# Designing a minibinder for FAD assembly factor SdhE

The target is FAD assembly factor SdhE from Gammaproteobacteria.

Target sequence: MSEKARIRWLCRRGMKELDVLLERFVSIEYDDLDEREQTGLRELVEMEDPDLYALVMGRMEPETAVHADLLSRIRQFQRPQGTAR

Starting binder sequence: SSLKEIIKKILKEGLKLSKYFSKEDREDFYYFKEELEELIEKKDFRKARRKLNVFINMVKNSVPPSKNKKKFLKLLKKLKSVVIKLIKEYEASQ

The two are predicted to dock like this:
């Protein structure tokens, strides 16, 4: 069993908006993360739901620069709002 | 503790049934099982129930229809009933 598969399971919090962001990030970017980044992601997804939600939504400041960078990249997977394009 | 042994037997049976599912679905069950066992050990039974509900919903949505899916969901519902009993016993003892 792989670390990626463990992280994928831990991303499923039962919180639709958060789950979509985390699952998309892992699906697209996990294999390109270095060991520091993978460790930082593991630390984030091992947090309790309220803490991770607050970090992802920008309501709480991350403790490390690695966490800050990962959270910024995770937020980029936010579903687009309806647009007139 | 007899409820914990029932949970272990259910999870072992679940591993056998999961071999008929996709690699991704087998991996999801494996890590769900690992987390559930940790939650049971540290007596976080309400989180165990919540994560079990997450997993049941995922199985309903991602596993193609089959006899083995039906058996697996029945097994997960039995697991849920045992976890609910653990919650009741634990809270009655507090």
């Amino acid at each position: 069993m792989s670390e990626k598969a463990r992280i994928r399971w831990l991303c499923r919090r039962g919180m639709k908006e958060l789950d979509v962001l985390l699952e998309r990030f892992v699906s697209i970017e996990y294999d390109d993360l270095d060991e520091r980044e993978q460790t930082g992601l593991r630390e984030l997804v091992e947090m309790e739901d309220p803490d991770l939600y607050a970090l992802v939504m920008g309501r709480m400041e991350p403790e490390t620069a690695v966490h800050a960078d990962l959270l910024s990249r995770i937020r980029q997977f936010q579903r687009p709002q309806g647009t007139a394009r | 503790s007899s409820l914990k042994e029932i949970i272990k037997k259910i999870l072992k049976e679940g591993l056998k049934l999961s071999k008929y599912f996709s690699k991704e679905d087998r991996e999801d069950f494996y890590y769900f099982k690992e987390e559930l066992e940790e939650l049971i050990e540290k007596k976080d039974f309400r989180k165990a129930r919540r994560k079990l509900n997450v997993f049941i919903n995922m199985v309903k949505n991602s596993v193609p229809p089959s006899k083995n899916k039906k058996k697996f969901l029945k097994l997960l519902k039995k697991l849920k009933s045992v976890v609910i009993k653990l919650i009741k016993e634990y809270e009655a003892s507090q």

All structures here are computed, and every effect on binding is an estimate from them, untested by experiment.

## Variant 1

Problem: Suppose someone swaps R to I at position 50, in the binder's third helix. Is that an upgrade for binding?

Solution: No, it is a predicted downgrade. R50 forms a salt bridge with target D49, which uncharged isoleucine cannot make. The variant has no reliable modelled placement on the target, so blaming the missing charge pair is an inference. The starting design remains the running best.

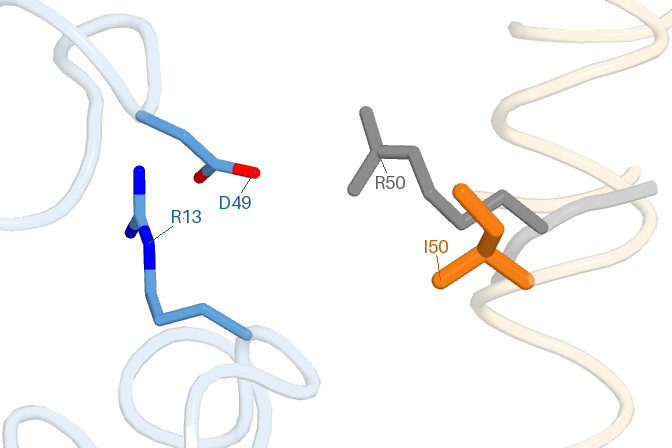
R to I at position 50 near target R13 and D49, with the old side chain gray, the new one orange and target residues blue. Throughout, dashed lines are the polar contacts of just the one model drawn; the description keeps to bonds found in a majority of the models.

## Variant 2

Problem: Is D to I at position 25, in the binder's second helix, bad news for binding?

Solution: No, it is good news: predicted binding rises sharply. Neither side chain touches the target consistently. Elsewhere, binder K47 loses its salt bridge with target E48 and binder M58 stops resting on target R12, so the contacts do not explain the gain. I25 is carried forward in the new running best.

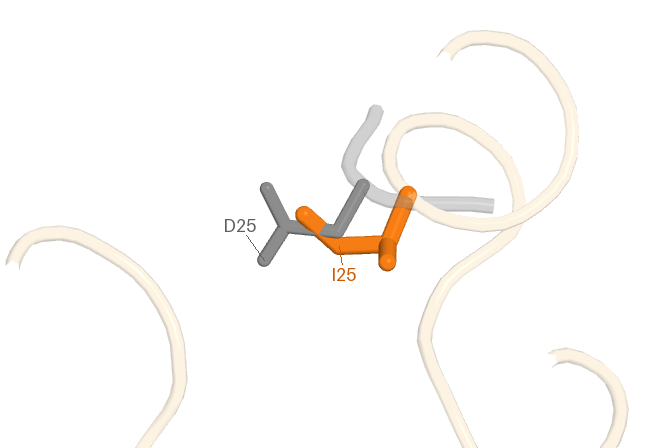
D to I at position 25, with no target residue close enough to draw.

## Variant 3

Problem: Would ordering F to Y at position 55, in the third helix, give a better binder than the running best?

Solution: No, the prediction is a roughly equivalent binder. Both rings lie against target W9, and binder D28 also picks up contact with that tryptophan. The shared aromatic ring seems to do the work, with little added by the hydroxyl. F55 stays.

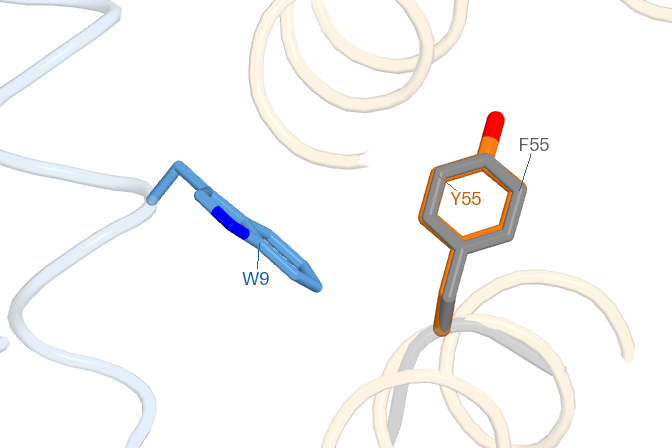
F to Y at position 55 beside target W9.

## Variant 4

Problem: How would K to F at position 51, in the third helix, change the interaction with the target?

Solution: It is expected to weaken it greatly. K51 lies along target W9 and hydrogen-bonds to the backbone of target W9 and R12. Phenylalanine has a bulky ring and no side-chain donor, which may be why the variant cannot be placed with confidence. K51 is retained.

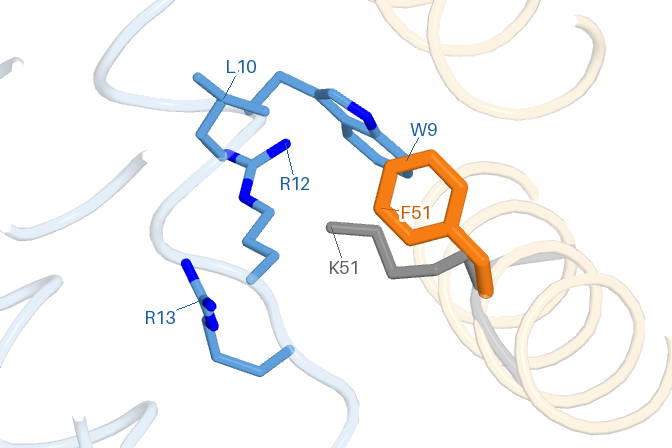
K to F at position 51, laid onto the earlier design's pose, with target W9, L10, R12 and R13.

## Variant 5

Problem: Can the variant with Y to V at position 31, in the second helix, out-bind the running best?

Solution: No, it is predicted to fall far short. Y31 spreads across target M1, A5, R6 and W9, whereas the valine variant's position on the target is uncertain. A short, branched side chain probably cannot cover that patch. Y31 stays.

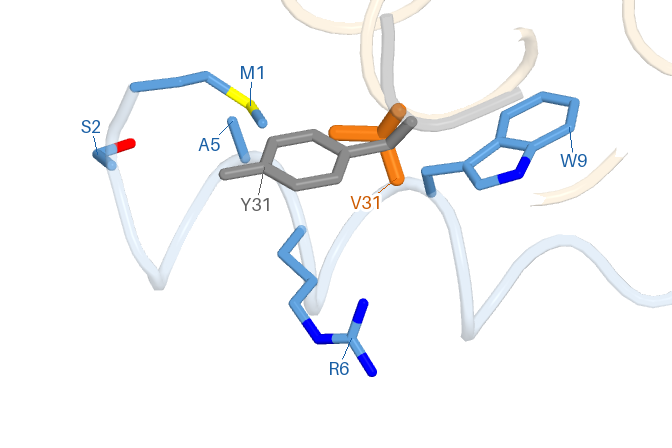
Y to V at position 31 with target M1, S2, A5, R6 and W9.

## Variant 6

Problem: Suppose the substitution is instead Y to M at position 31. Would that upgrade binding?

Solution: No, the computed result is a large downgrade. Methionine reaches target M1, A5, R6 and W9 just as tyrosine does, so the list of partners does not explain the loss. A flexible chain may be a poor stand-in for a broad, rigid ring. The running best keeps Y31.

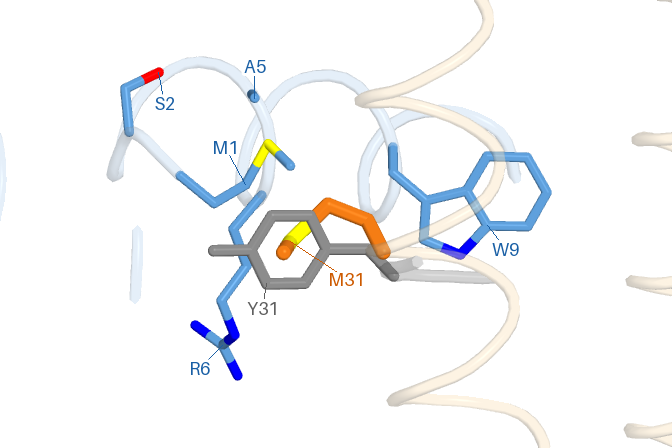
Y to M at position 31 with target M1, S2, A5, R6 and W9.

## Variant 7

Problem: Does Y to L at position 31 spell trouble for binding?

Solution: Yes, predicted binding suffers. Leucine keeps contact with target M1, A5, R6 and W9, but binder E27 loses both its contact with target A5 and its salt bridge with target R8. Valine, methionine and leucine all fall behind, suggesting that hydrophobicity alone cannot replace tyrosine's ring, its hydroxyl or both. Y31 is kept.

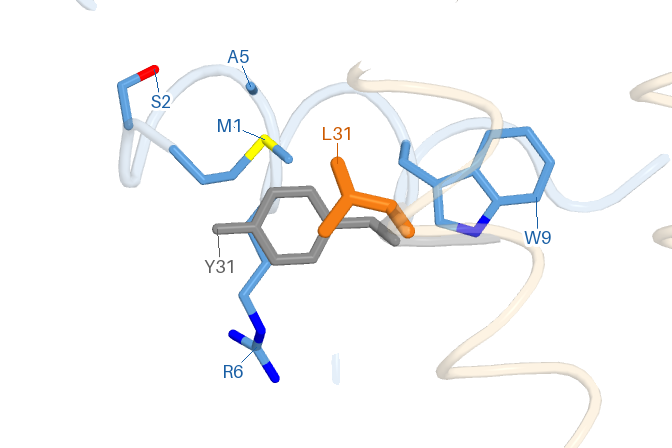
Y to L at position 31 with target M1, S2, A5, R6 and W9.

## Variant 8

Problem: Would choosing K to M at position 47, in the third helix, deliver a better binder?

Solution: No, a much worse binder is predicted. In the running best, K47 sits near the like charge of target R13. Methionine removes that apparent repulsion but makes no lasting target contact. Binder K51 also loses its packing against target W9 and its hydrogen bond to the backbone of target R12, while binder M58 gains contact with that arginine. The disturbance at K51 may account for the loss. K47 stays.

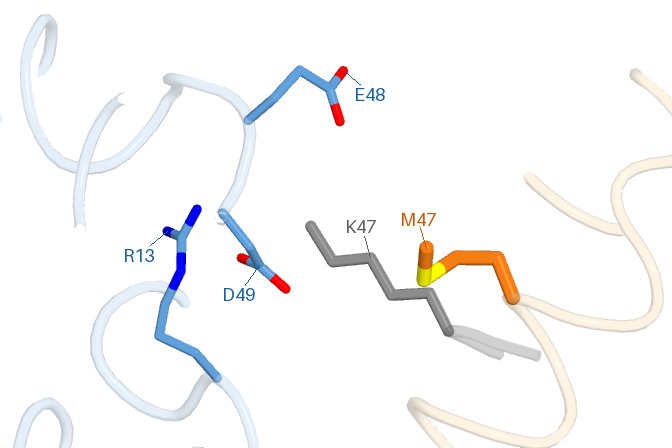
K to M at position 47 near target R13, E48 and D49.

## Variant 9

Problem: What would R to N at position 26, in the second helix, do to the interaction?

Solution: It would likely leave predicted binding unchanged. Either side chain only grazes target M1, so little seems to be at stake. Binder K47 regains its salt bridge with target E48, without a clear benefit. The substitution is not carried forward.

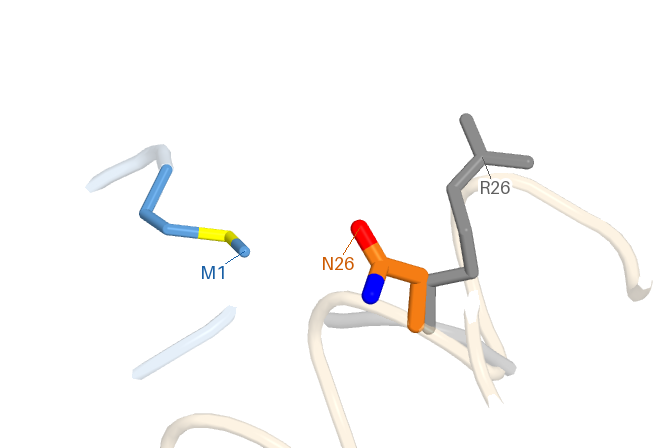
R to N at position 26 near target M1.

## Variant 10

Problem: Can a binder with Y to F at position 30, in the second helix, beat the running best?

Solution: No, it roughly ties in predicted binding. Both rings rest against target M1, which suggests that this contact relies on the aromatic surface and has little need of the hydroxyl. Y30 remains.

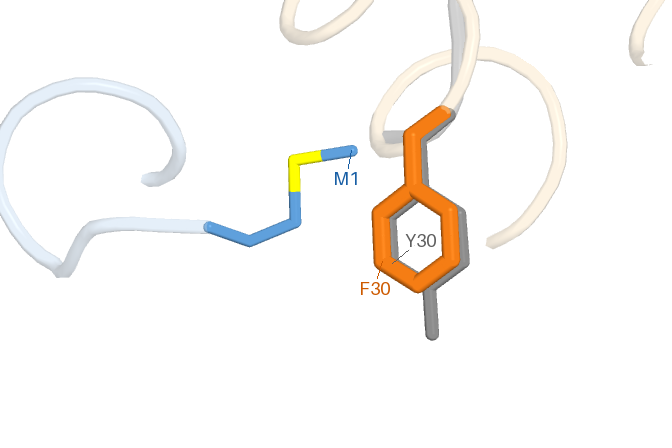
Y to F at position 30 beside target M1.

## Variant 11

Problem: Suppose someone changes L to E at position 17, in the binder's first helix. Is that a step up for binding?

Solution: No, the prediction is more of a wash. Neither residue has a persistent contact with the target, which is probably why even a switch from hydrophobic to charged matters so little. L17 is retained.

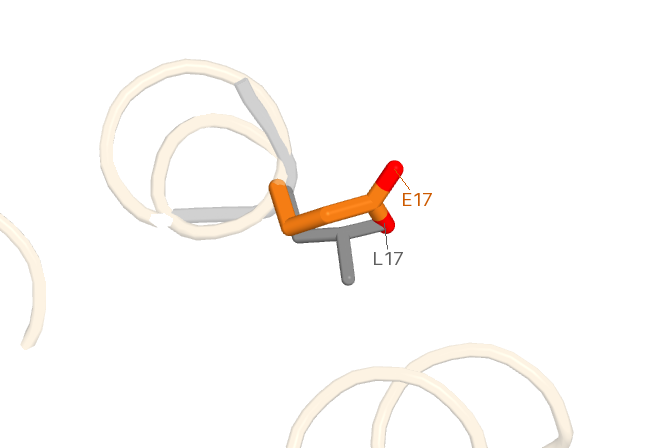
L to E at position 17, with no target residue near enough to show.

## Variant 12

Problem: Is D to R at position 44, in a binder loop, bad news for binding?

Solution: No, it is good news: computed binding improves. D44 puts a negative charge near target E48, and arginine turns that mismatch into a salt bridge. Binder K47 also pairs with target E48 and no longer sits close to target R13. That K47 bridge brings no clear gain in variant 9, so the charge reversal itself is the likelier cause. R44 joins I25 in the running best.

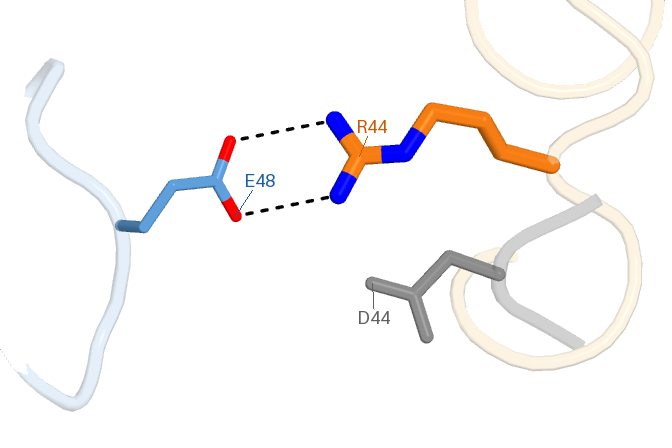
D to R at position 44 beside target E48.

## Variant 13

Problem: Would ordering Y to R at position 30, in the second helix, yield a better binder?

Solution: No, a far worse one is expected. Arginine still touches target M1, so no lost partner explains the drop. Since phenylalanine is tolerated here, the methionine plausibly prefers a neutral ring to a flexible, charged neighbour. Y30 stays.

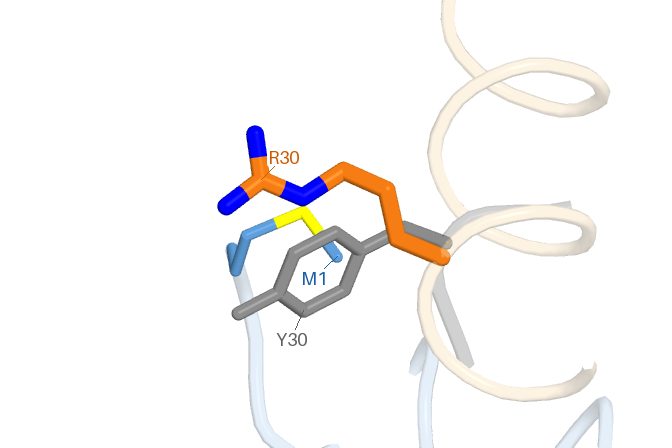
Y to R at position 30 beside target M1.

## Variant 14

Problem: How would E to L at position 35, in the second helix, alter the interaction?

Solution: It is predicted to weaken it severely. E35 hydrogen-bonds to target W9, whose ring NH is a natural donor for a carboxylate. Leucine's side chain cannot accept such a bond. That is a plausible cause, although the variant has no dependable bound structure to inspect. E35 is kept.

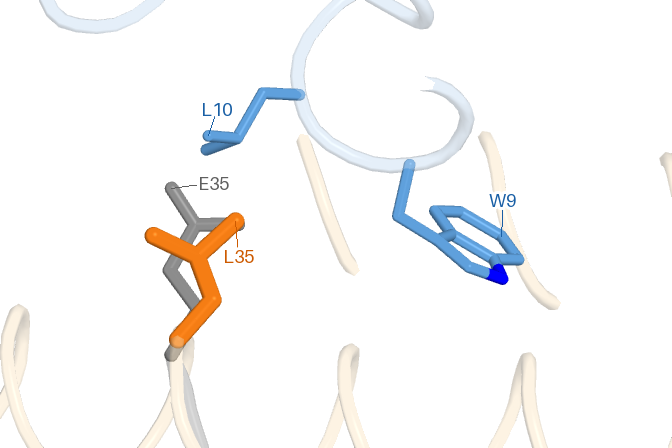
E to L at position 35 near target W9 and L10.

## Variant 15

Problem: Can the variant with K to R at position 51, in the third helix, out-bind the running best?

Solution: Yes, it is predicted to. In the design it is compared with, K51 lies against target W9 and hydrogen-bonds to the backbone of target R12. Arginine keeps both and also bonds to the backbone of target W9. Lysine can make that bond too, as described under variant 4, but arginine's broad guanidinium group may hold the arrangement more readily. R51 enters the running best.

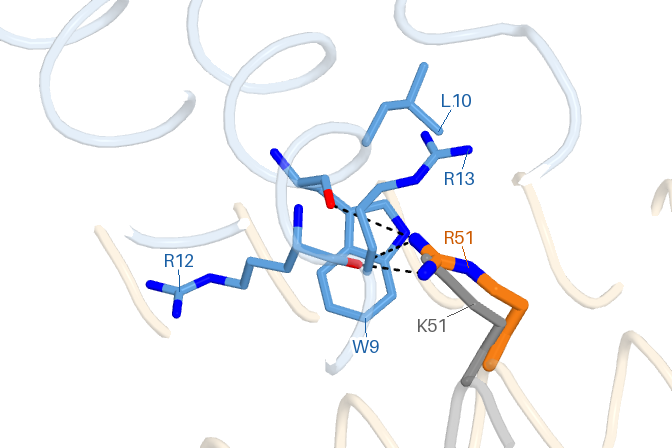
K to R at position 51 with target W9, L10, R12 and R13.

## Variant 16

Problem: Suppose someone substitutes E to D at position 27, in the second helix. Would binding get an upgrade?

Solution: No, modelled binding comes out about level. The shorter aspartate still touches target M1 and A5 but gives up the salt bridge with target R8. Binder E24 and D28 also pair with that arginine in the running best, which may make this bridge dispensable. E27 stays.

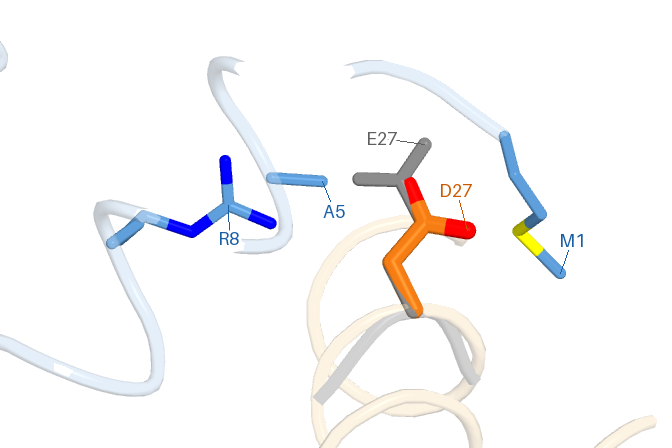
E to D at position 27 near target M1, A5 and R8.

## Variant 17

Problem: Does V to I at position 54, in the third helix, mean bad news for binding?

Solution: No, the predicted news is neutral. Valine sits against target W9 and R12, while the larger isoleucine meets target W9, R13 and G14. The tryptophan contact survives, and the exchange of loop contacts appears to be an even trade. V54 is retained.

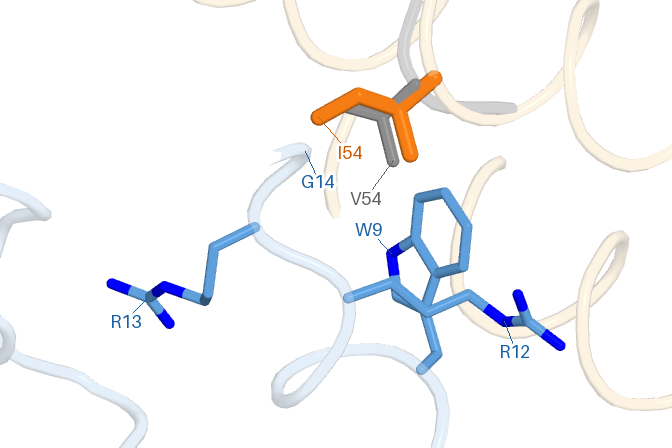
V to I at position 54 with target W9, R12, R13 and G14.

## The overall best design

The best design is variant 15, which carries D to I at position 25, D to R at position 44 and K to R at position 51. Its predicted binding is far better than the starting design's, and its interface is modelled with confidence.

Final sequence: SSLKEIIKKILKEGLKLSKYFSKEIREDFYYFKEELEELIEKKRFRKARRRLNVFINMVKNSVPPSKNKKKFLKLLKKLKSVVIKLIKEYEASQ

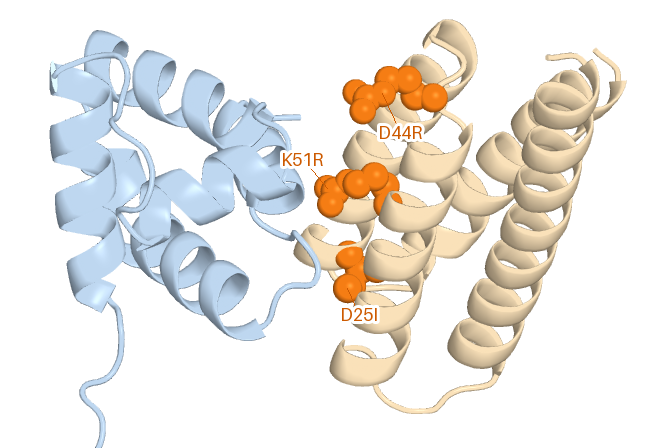
The whole final complex, with the target pale blue, the binder pale orange and the side chains that differ from the start as orange spheres.

## What SdhE wants from a binder

The predictions favor surrounding target W9 with both nonpolar and polar partners. Binder Y31, F32, V54 and F55 supply packing, E35 accepts a hydrogen bond, and position 51 donates hydrogen bonds to the nearby target backbone, with arginine ahead of lysine. Tyrosine is the best residue tried at position 31, and either tyrosine or phenylalanine suits position 30 against target M1.

They also favor matching local charge, with acidic binder residues at 24, 27 and 28 facing target R8 and R12, and basic ones at 44 and 47 facing target E48 and at 50 facing target D49. Isoleucine is strongly preferred to aspartate at binder position 25, for reasons the contacts do not reveal.

Conservative substitutions at binder positions 27, 54 and 55 barely alter predicted binding. The changes to avoid are aliphatic residues at 31, arginine at 30, aspartate at 44, and hydrophobic replacements for the charged side chains at 35, 47, 50 and 51.